The starting design was a 68-residue minibinder modelled against a MarR family transcriptional regulator from Nitrobacteraceae.

Target sequence: MIAPLVSDLDEQERALLAMDVAWVQWRSEFRQKIVAGGDKPVRSIFEADMIFAIVAHHALKGRPVTLKELATYFGSIATEATISRHIDDMVKNSLVERRLDGKDRRRMFLIPTRRLEGIGHQFEQARLRIMREHGFVWNGGKSTE

Starting binder sequence: MTKKERVDEYAKILKSLNRQIIDLIEEKARNGDMDPKEFAKRLLLLEVAQSRTAGAALVVIEKMIEES

In silico complex, binder last:
Amino acid sequence: MIAPLVSDLDEQERALLAMDVAWVQWRSEFRQKIVAGGDKPVRSIFEADMIFAIVAHHALKGRPVTLKELATYFGSIATEATISRHIDDMVKNSLVERRLDGKDRRRMFLIPTRRLEGIGHQFEQARLRIMREHGFVWNGGKSTE
Amino acid sequence: MTKKERVDEYAKILKSLNRQIIDLIEEKARNGDMDPKEFAKRLLLLEVAQSRTAGAALVVIEKMIEES
């Protein structure tokens, strides 16, 4: 697969690329701040970022994801053992809680904590600022059609 | 192409990008004279590619979970 050359992008596509660059830079710097005890940049943490996004998104929709669902659908990206290690780390850092289904004890729901919600607000505030700086603004979800 | 096959292809790309990032970091460690600005530029471009590919994979994975 080959990404298009920068000279082939139209104006909107160039703005989106610039926005992505700014977001990646901000996220890298922000992450270094919240894991201040770590010396190494997280060079290959895309798995953790993806797991975080899935867990948070489904919880916000009122349908928390289970560990089994994550292992089933994320299995091409990371092994179940690797996924479990990421979840263990998130639990140790008070970002996620494991919660058993009351009716099916083999189902383990992954629930974001208040700390994760707070971090999420900082992420979204930064994303909105960066989007506005590149000409992308939210219209409040209004349909103008 | 099925959603599973699309995720498998994204996984291959993510693995390749991760290896390229590791190789670049190891090159920097071996070559003390590497221009820091050039290193940062090369790393940033790989990280952007990784972020975009991960985002595309997430869209497909989310749809698969919702459909289950």

The binder's first helix lay against target R43, F46, S76 and I77. Its second helix ran from target L17, D20, V21 and V24, across M50 and I54, to H58, K61 and Y73. All structures and binding effects described here were computed and would need confirming by experiment. Each trial altered the running best, initially the starting design, and substituted positions always refer to the binder.

## Trial 1

The substitutions were D to N at position 8 and E to K at position 62. Binder D8 had hydrogen-bonded to target S76, while E62 touched target I54 and H57 and hydrogen-bonded to H58. The variant greatly underperformed in silico, yielding no reliable pose. A positive charge may have been unfavorable near the target's histidines and K61, although neither substitution was isolated.

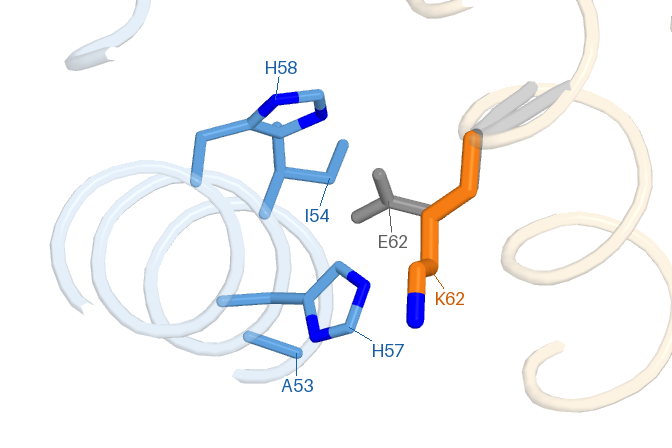
E to K at position 62, overlaid on the earlier pose, with the old side chain gray, the new one orange and target A53, I54, H57 and H58 blue. The close-ups each come from a single predicted structure, whose polar contacts are dashed; the text counts only contacts that most of the models share.

## Trial 2

The first helix received A to H at position 11 and I to T at position 13. Binder A11 had rested on target S76 and I77, whereas position 13 had no steady partner. The modelled interaction became far weaker, and the binder could not be placed with confidence. Histidine may have crowded the target loop, or threonine may have loosened the helix.

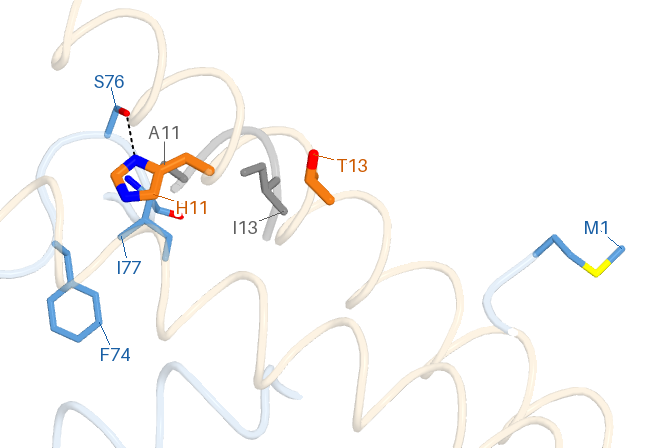
A to H at position 11 and I to T at position 13, with target M1, F74, S76 and I77.

## Trial 3

This trial combined D to E at position 8, the partner of target S76, with V to E at position 48, which sat against target D20, V21 and V24. The pair was predicted to destabilize the complex severely. No dependable pose emerged, but placing a carboxylate beside target D20 plausibly traded nonpolar packing for repulsion.

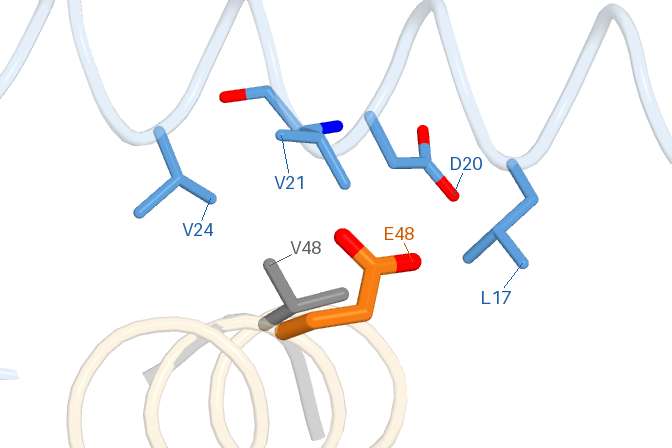
V to E at position 48, overlaid on the earlier pose, with target L17, D20, V21 and V24.

## Trial 4

In the second helix, L to H at position 58 accompanied I to L at position 65. The leucine had contacted target M50, A53 and I54, and the isoleucine target H58 and Y73. The variant fell far behind the running best in silico, with its placement unresolved. Polar histidine probably suited the hydrophobic patch poorly, though position 65 could also have contributed.

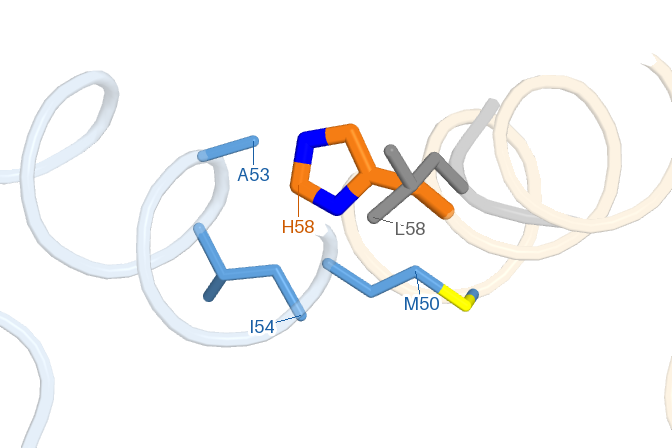
L to H at position 58, overlaid on the earlier pose, with target M50, A53 and I54.

## Trial 5

M to L at position 64 altered a contact with target Y73, and E to K at position 66 replaced the salt-bridge partner of target K61. The modelled interaction was much weaker and gave no trustworthy structure. Charge reversal was the likelier cause, since it would bring two lysines together.

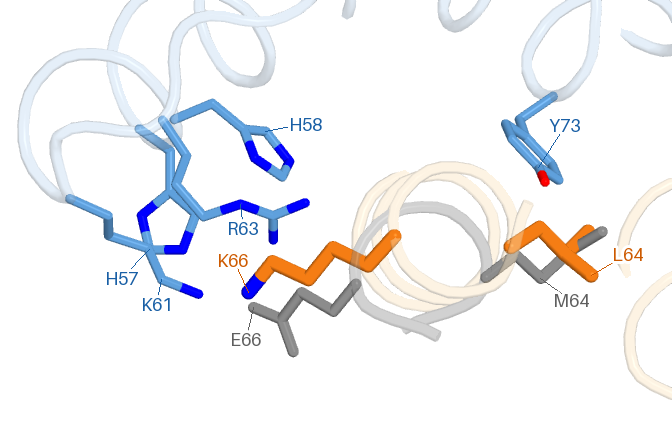
M to L at position 64 and E to K at position 66, overlaid on the earlier pose, with target H57, H58, K61, R63 and Y73.

## Trial 6

The substitutions were L to W at position 14 and R to H at position 52. The leucine had lain against target F46 and I77, while the arginine touched target L17 and formed a salt bridge with D20. A large destabilization was predicted, without a reliable pose. Tryptophan's bulk, loss of the charge pair, or both could have been responsible.

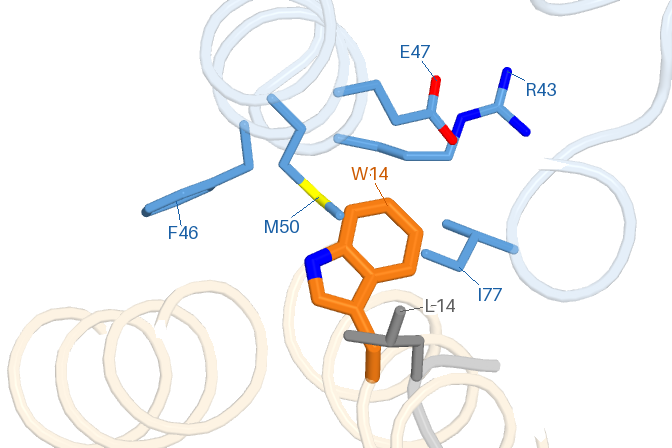
L to W at position 14, with target R43, F46, E47, M50 and I77.

## Trial 7

I to T at position 21, which lacked a steady target contact, was paired with M to Q at position 64, which leaned on target Y73. This design underperformed heavily in silico, and its binding geometry was uncertain. Both substitutions added polarity, possibly weakening packing against the tyrosine or within the binder.

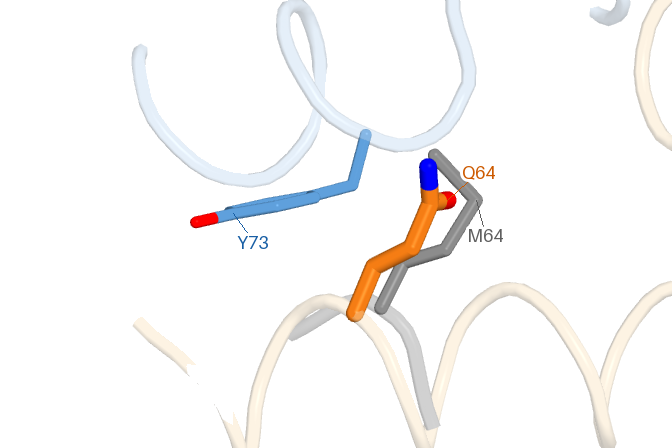
M to Q at position 64, with target Y73.

## Trial 8

A single substitution, S to D at position 51, replaced a second-helix residue that only grazed target V24 and R27. The modelled interaction became stronger. Binder D51 packed against target V24 and formed a salt bridge with R27, suggesting that the gain came from giving this arginine an acidic partner. The variant became the running best.

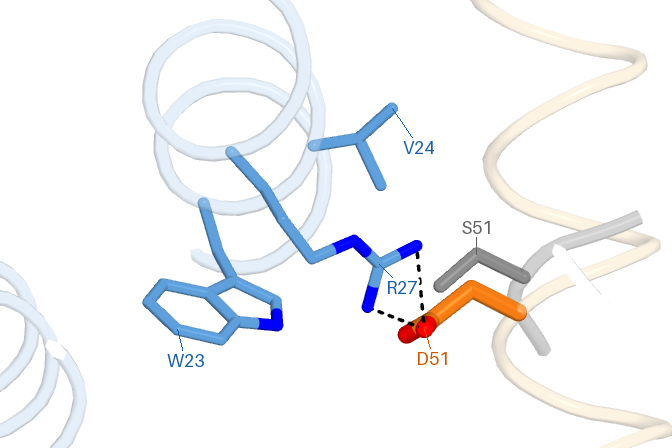
S to D at position 51, with target W23, V24 and R27.

## Trial 9

A to K at position 40, which had no consistent target contact, came with E to D at position 66, which paired with target K61. The variant outperformed the running best in silico, and both substitutions were carried forward. Binder D66 kept the salt bridge, K40 found no steady partner, and binder R52 gained packing against target L17. The shorter acid may have held the charge pair more firmly, or the new lysine may have acted indirectly; the contacts did not settle this.

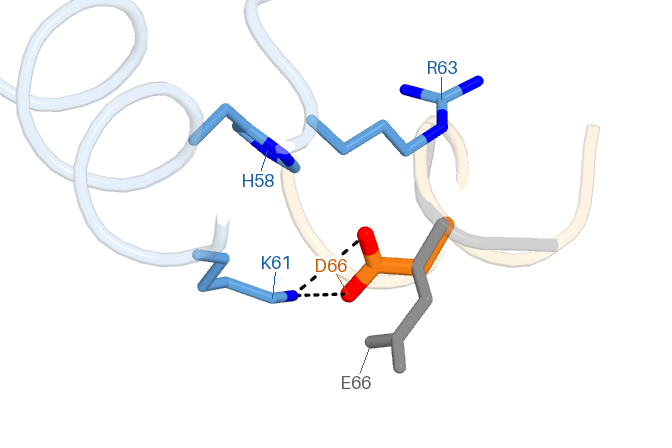
E to D at position 66, with target H58, K61 and R63.

## Trial 10

E to W at position 62 and M to L at position 64 replaced residues then touching target H57 and Y73, respectively. Predicted stability was essentially unchanged, and neither was kept. Tryptophan spanned target I54, H57 and H58, and leucine retained target Y73. Packing elsewhere shifted toward target A53 and I54, while binder R52 lost target L17 and binder I61 lost target Y73, so gains and losses may have cancelled.

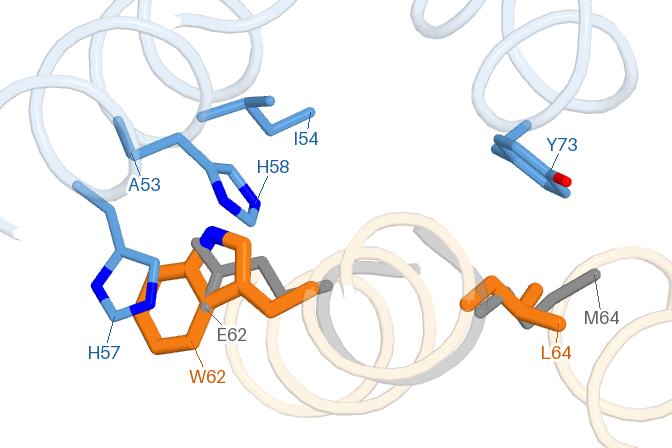
E to W at position 62 and M to L at position 64, with target A53, I54, H57, H58 and Y73.

## Trial 11

Two nonpolar side chains were enlarged: A to L at position 11, facing target S76 and I77, and V to I at position 48, facing target D20, V21 and V24. The modelled interaction weakened sharply, leaving no credible pose. Together with trial 2, this suggested limited room at position 11, although both trials included a second substitution.

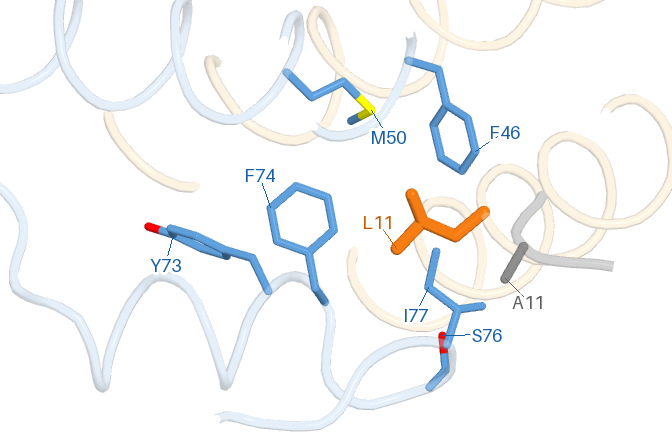
A to L at position 11, with target F46, M50, Y73, F74, S76 and I77.

## Trial 12

K to R at position 41, which had no steady target partner, accompanied M to L at position 64, beside target Y73. The variant roughly matched the running best in silico and was not retained. Arginine made no lasting contact and leucine still met the tyrosine. This apparent tolerance of leucine further implicated the charge reversal in trial 5.

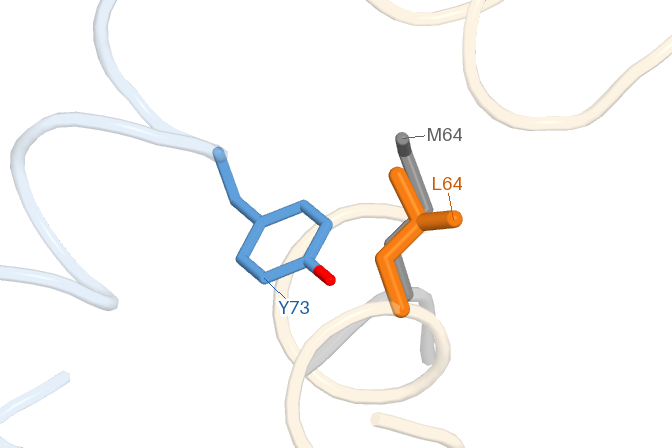
M to L at position 64, with target Y73.

## Trial 13

A to K at position 11 was tested alone, at the contact with target S76 and I77. It was predicted to destabilize the complex greatly, and no pose was dependable. Histidine, leucine and lysine had now all appeared here in poorly performing variants, pointing to size as the shared problem.

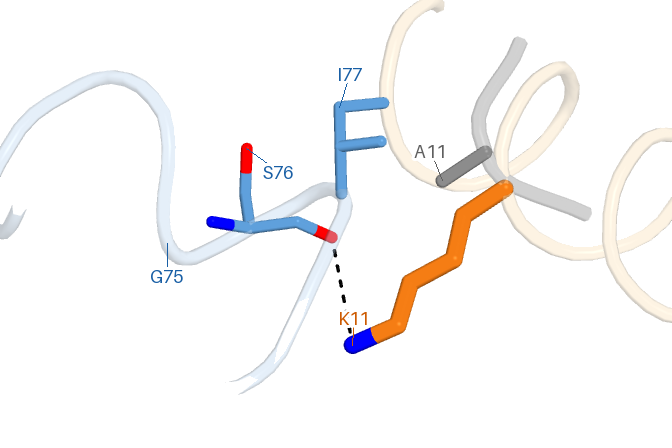
A to K at position 11, with target G75, S76 and I77.

## Trial 14

E to W at position 62 was next made on its own, replacing the glutamate against target H57. The design underperformed by a wide margin in silico. Tryptophan contacted only target H57, and binder S68 lost its contact with target Y73. Leucine at position 64 may have helped accommodate the ring in trial 10, but the contacts did not fully explain so large a difference.

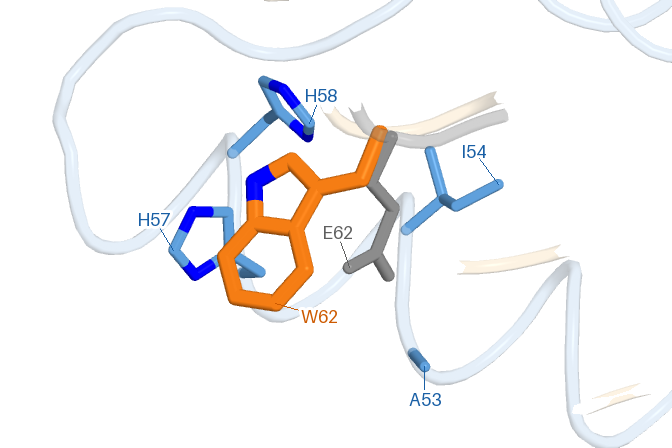
E to W at position 62, with target A53, I54, H57 and H58.

## Trial 15

The substitutions were L to A at position 44, then touching target Q25, and I to M at position 61, against target Y73 and F74. A much weaker modelled interaction resulted. Alanine contacted target V21, and methionine met target F74 and I77. Binder L14 lost target I77, and binder R52 lost target L17. Either the smaller side chain or rearranged packing around the methionine could have accounted for the decline.

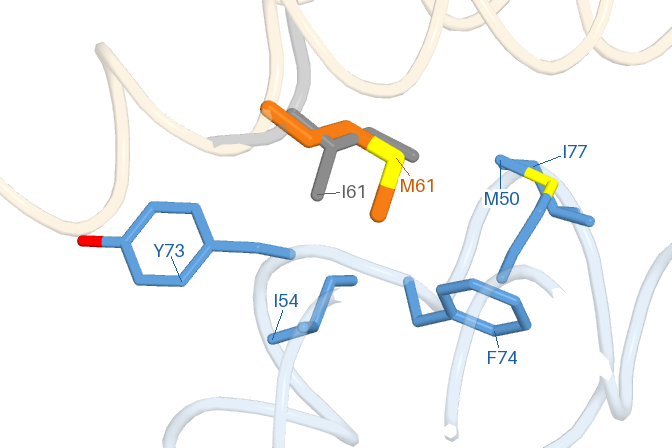
I to M at position 61, with target M50, I54, Y73, F74 and I77.

## Trial 16

L to Y at position 45 replaced a residue that lightly brushed target L17 and V21. The modelled interaction held about level, so the running best stood. Tyrosine settled against target L17, apparently too peripheral a contact to add much.

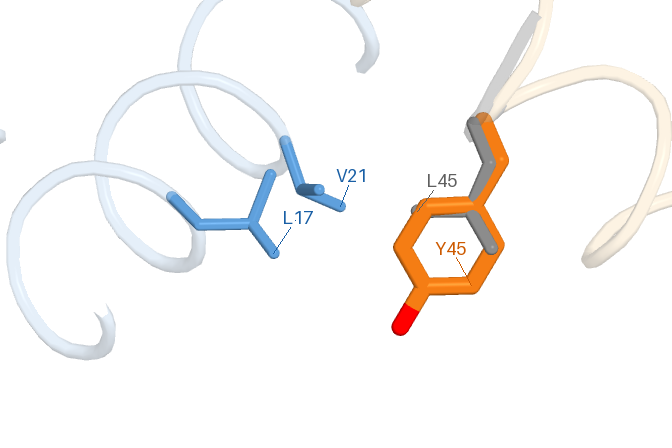
L to Y at position 45, with target L17 and V21.

## Trial 17

V to L at position 48, against target D20, V21 and V24, was combined with E to M at position 62, against target H57. No appreciable change in stability was predicted, and the pair was not carried forward. Leucine kept only target D20, whereas methionine reached target A53, I54, H57 and H58. Hydrogen bonds to target R43 and R63 appeared elsewhere, but reduced packing around position 48 may have offset these gains.

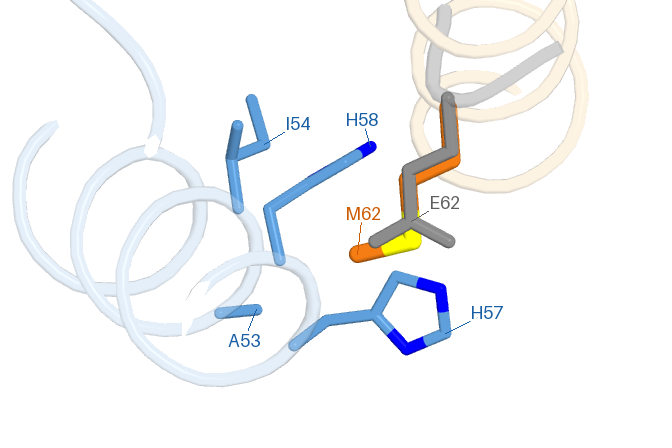
E to M at position 62, with target A53, I54, H57 and H58.

## Trial 18

I to K at position 25 came with Q to I at position 50. Binder I25 had no steady target contact in the running best, while Q50 rested on target F46. The pair was predicted to stabilize the complex greatly and gave the new running best. Binder I50 stayed on target F46, and binder K25 only skimmed target V42. Elsewhere, binder N18 hydrogen-bonded to the target R43 backbone, binder I21 met target V42, and binder L45 took over from R52 against target L17. Isoleucine probably suited the phenyl ring better than polar glutamine, although the two substitutions were not separated.

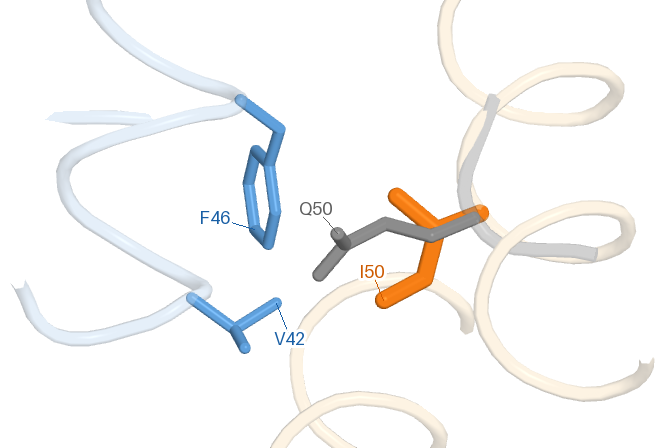
Q to I at position 50, with target V42 and F46.

## The final design and the target's preferences

The design from trial 18 was the overall best and far outperformed the start in silico. It carried I to K at position 25, A to K at position 40, Q to I at position 50, S to D at position 51 and E to D at position 66, and its interface was predicted with confidence.

Final binder sequence: MTKKERVDEYAKILKSLNRQIIDLKEEKARNGDMDPKEFKKRLLLLEVAIDRTAGAALVVIEKMIDES

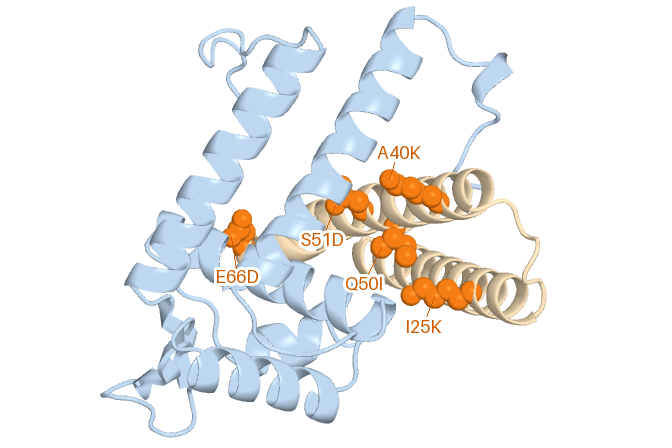
The final complex, with the target pale blue, the binder pale orange and side chains differing from the start as orange spheres.

The predictions favored a nonpolar binder face, with L14 and I50 on target F46, A54 and L58 on target M50, and I61, M64 and I65 around target Y73. They also favored complementary charges: binder D51 with target R27, binder R52 with target D20, and an acid at position 66 with target K61. Of these, only D51 was tested in isolation. Binder D8 and N18 supplied hydrogen bonds to target S76 and the R43 backbone, and position 11 did best as a small alanine.

The predictions argued against enlarging position 11 or introducing tryptophan alone at position 62. Paired substitutions also cautioned, less conclusively, against lysine at 62 or 66, an acid at 48, polar residues at 58 or 64, extra bulk at 14, and alanine at 44 with methionine at 61. Additional contacts at positions 45 and 62 brought no predicted gain, so matching size, polarity and charge to each part of the target appeared to matter more than covering more of it.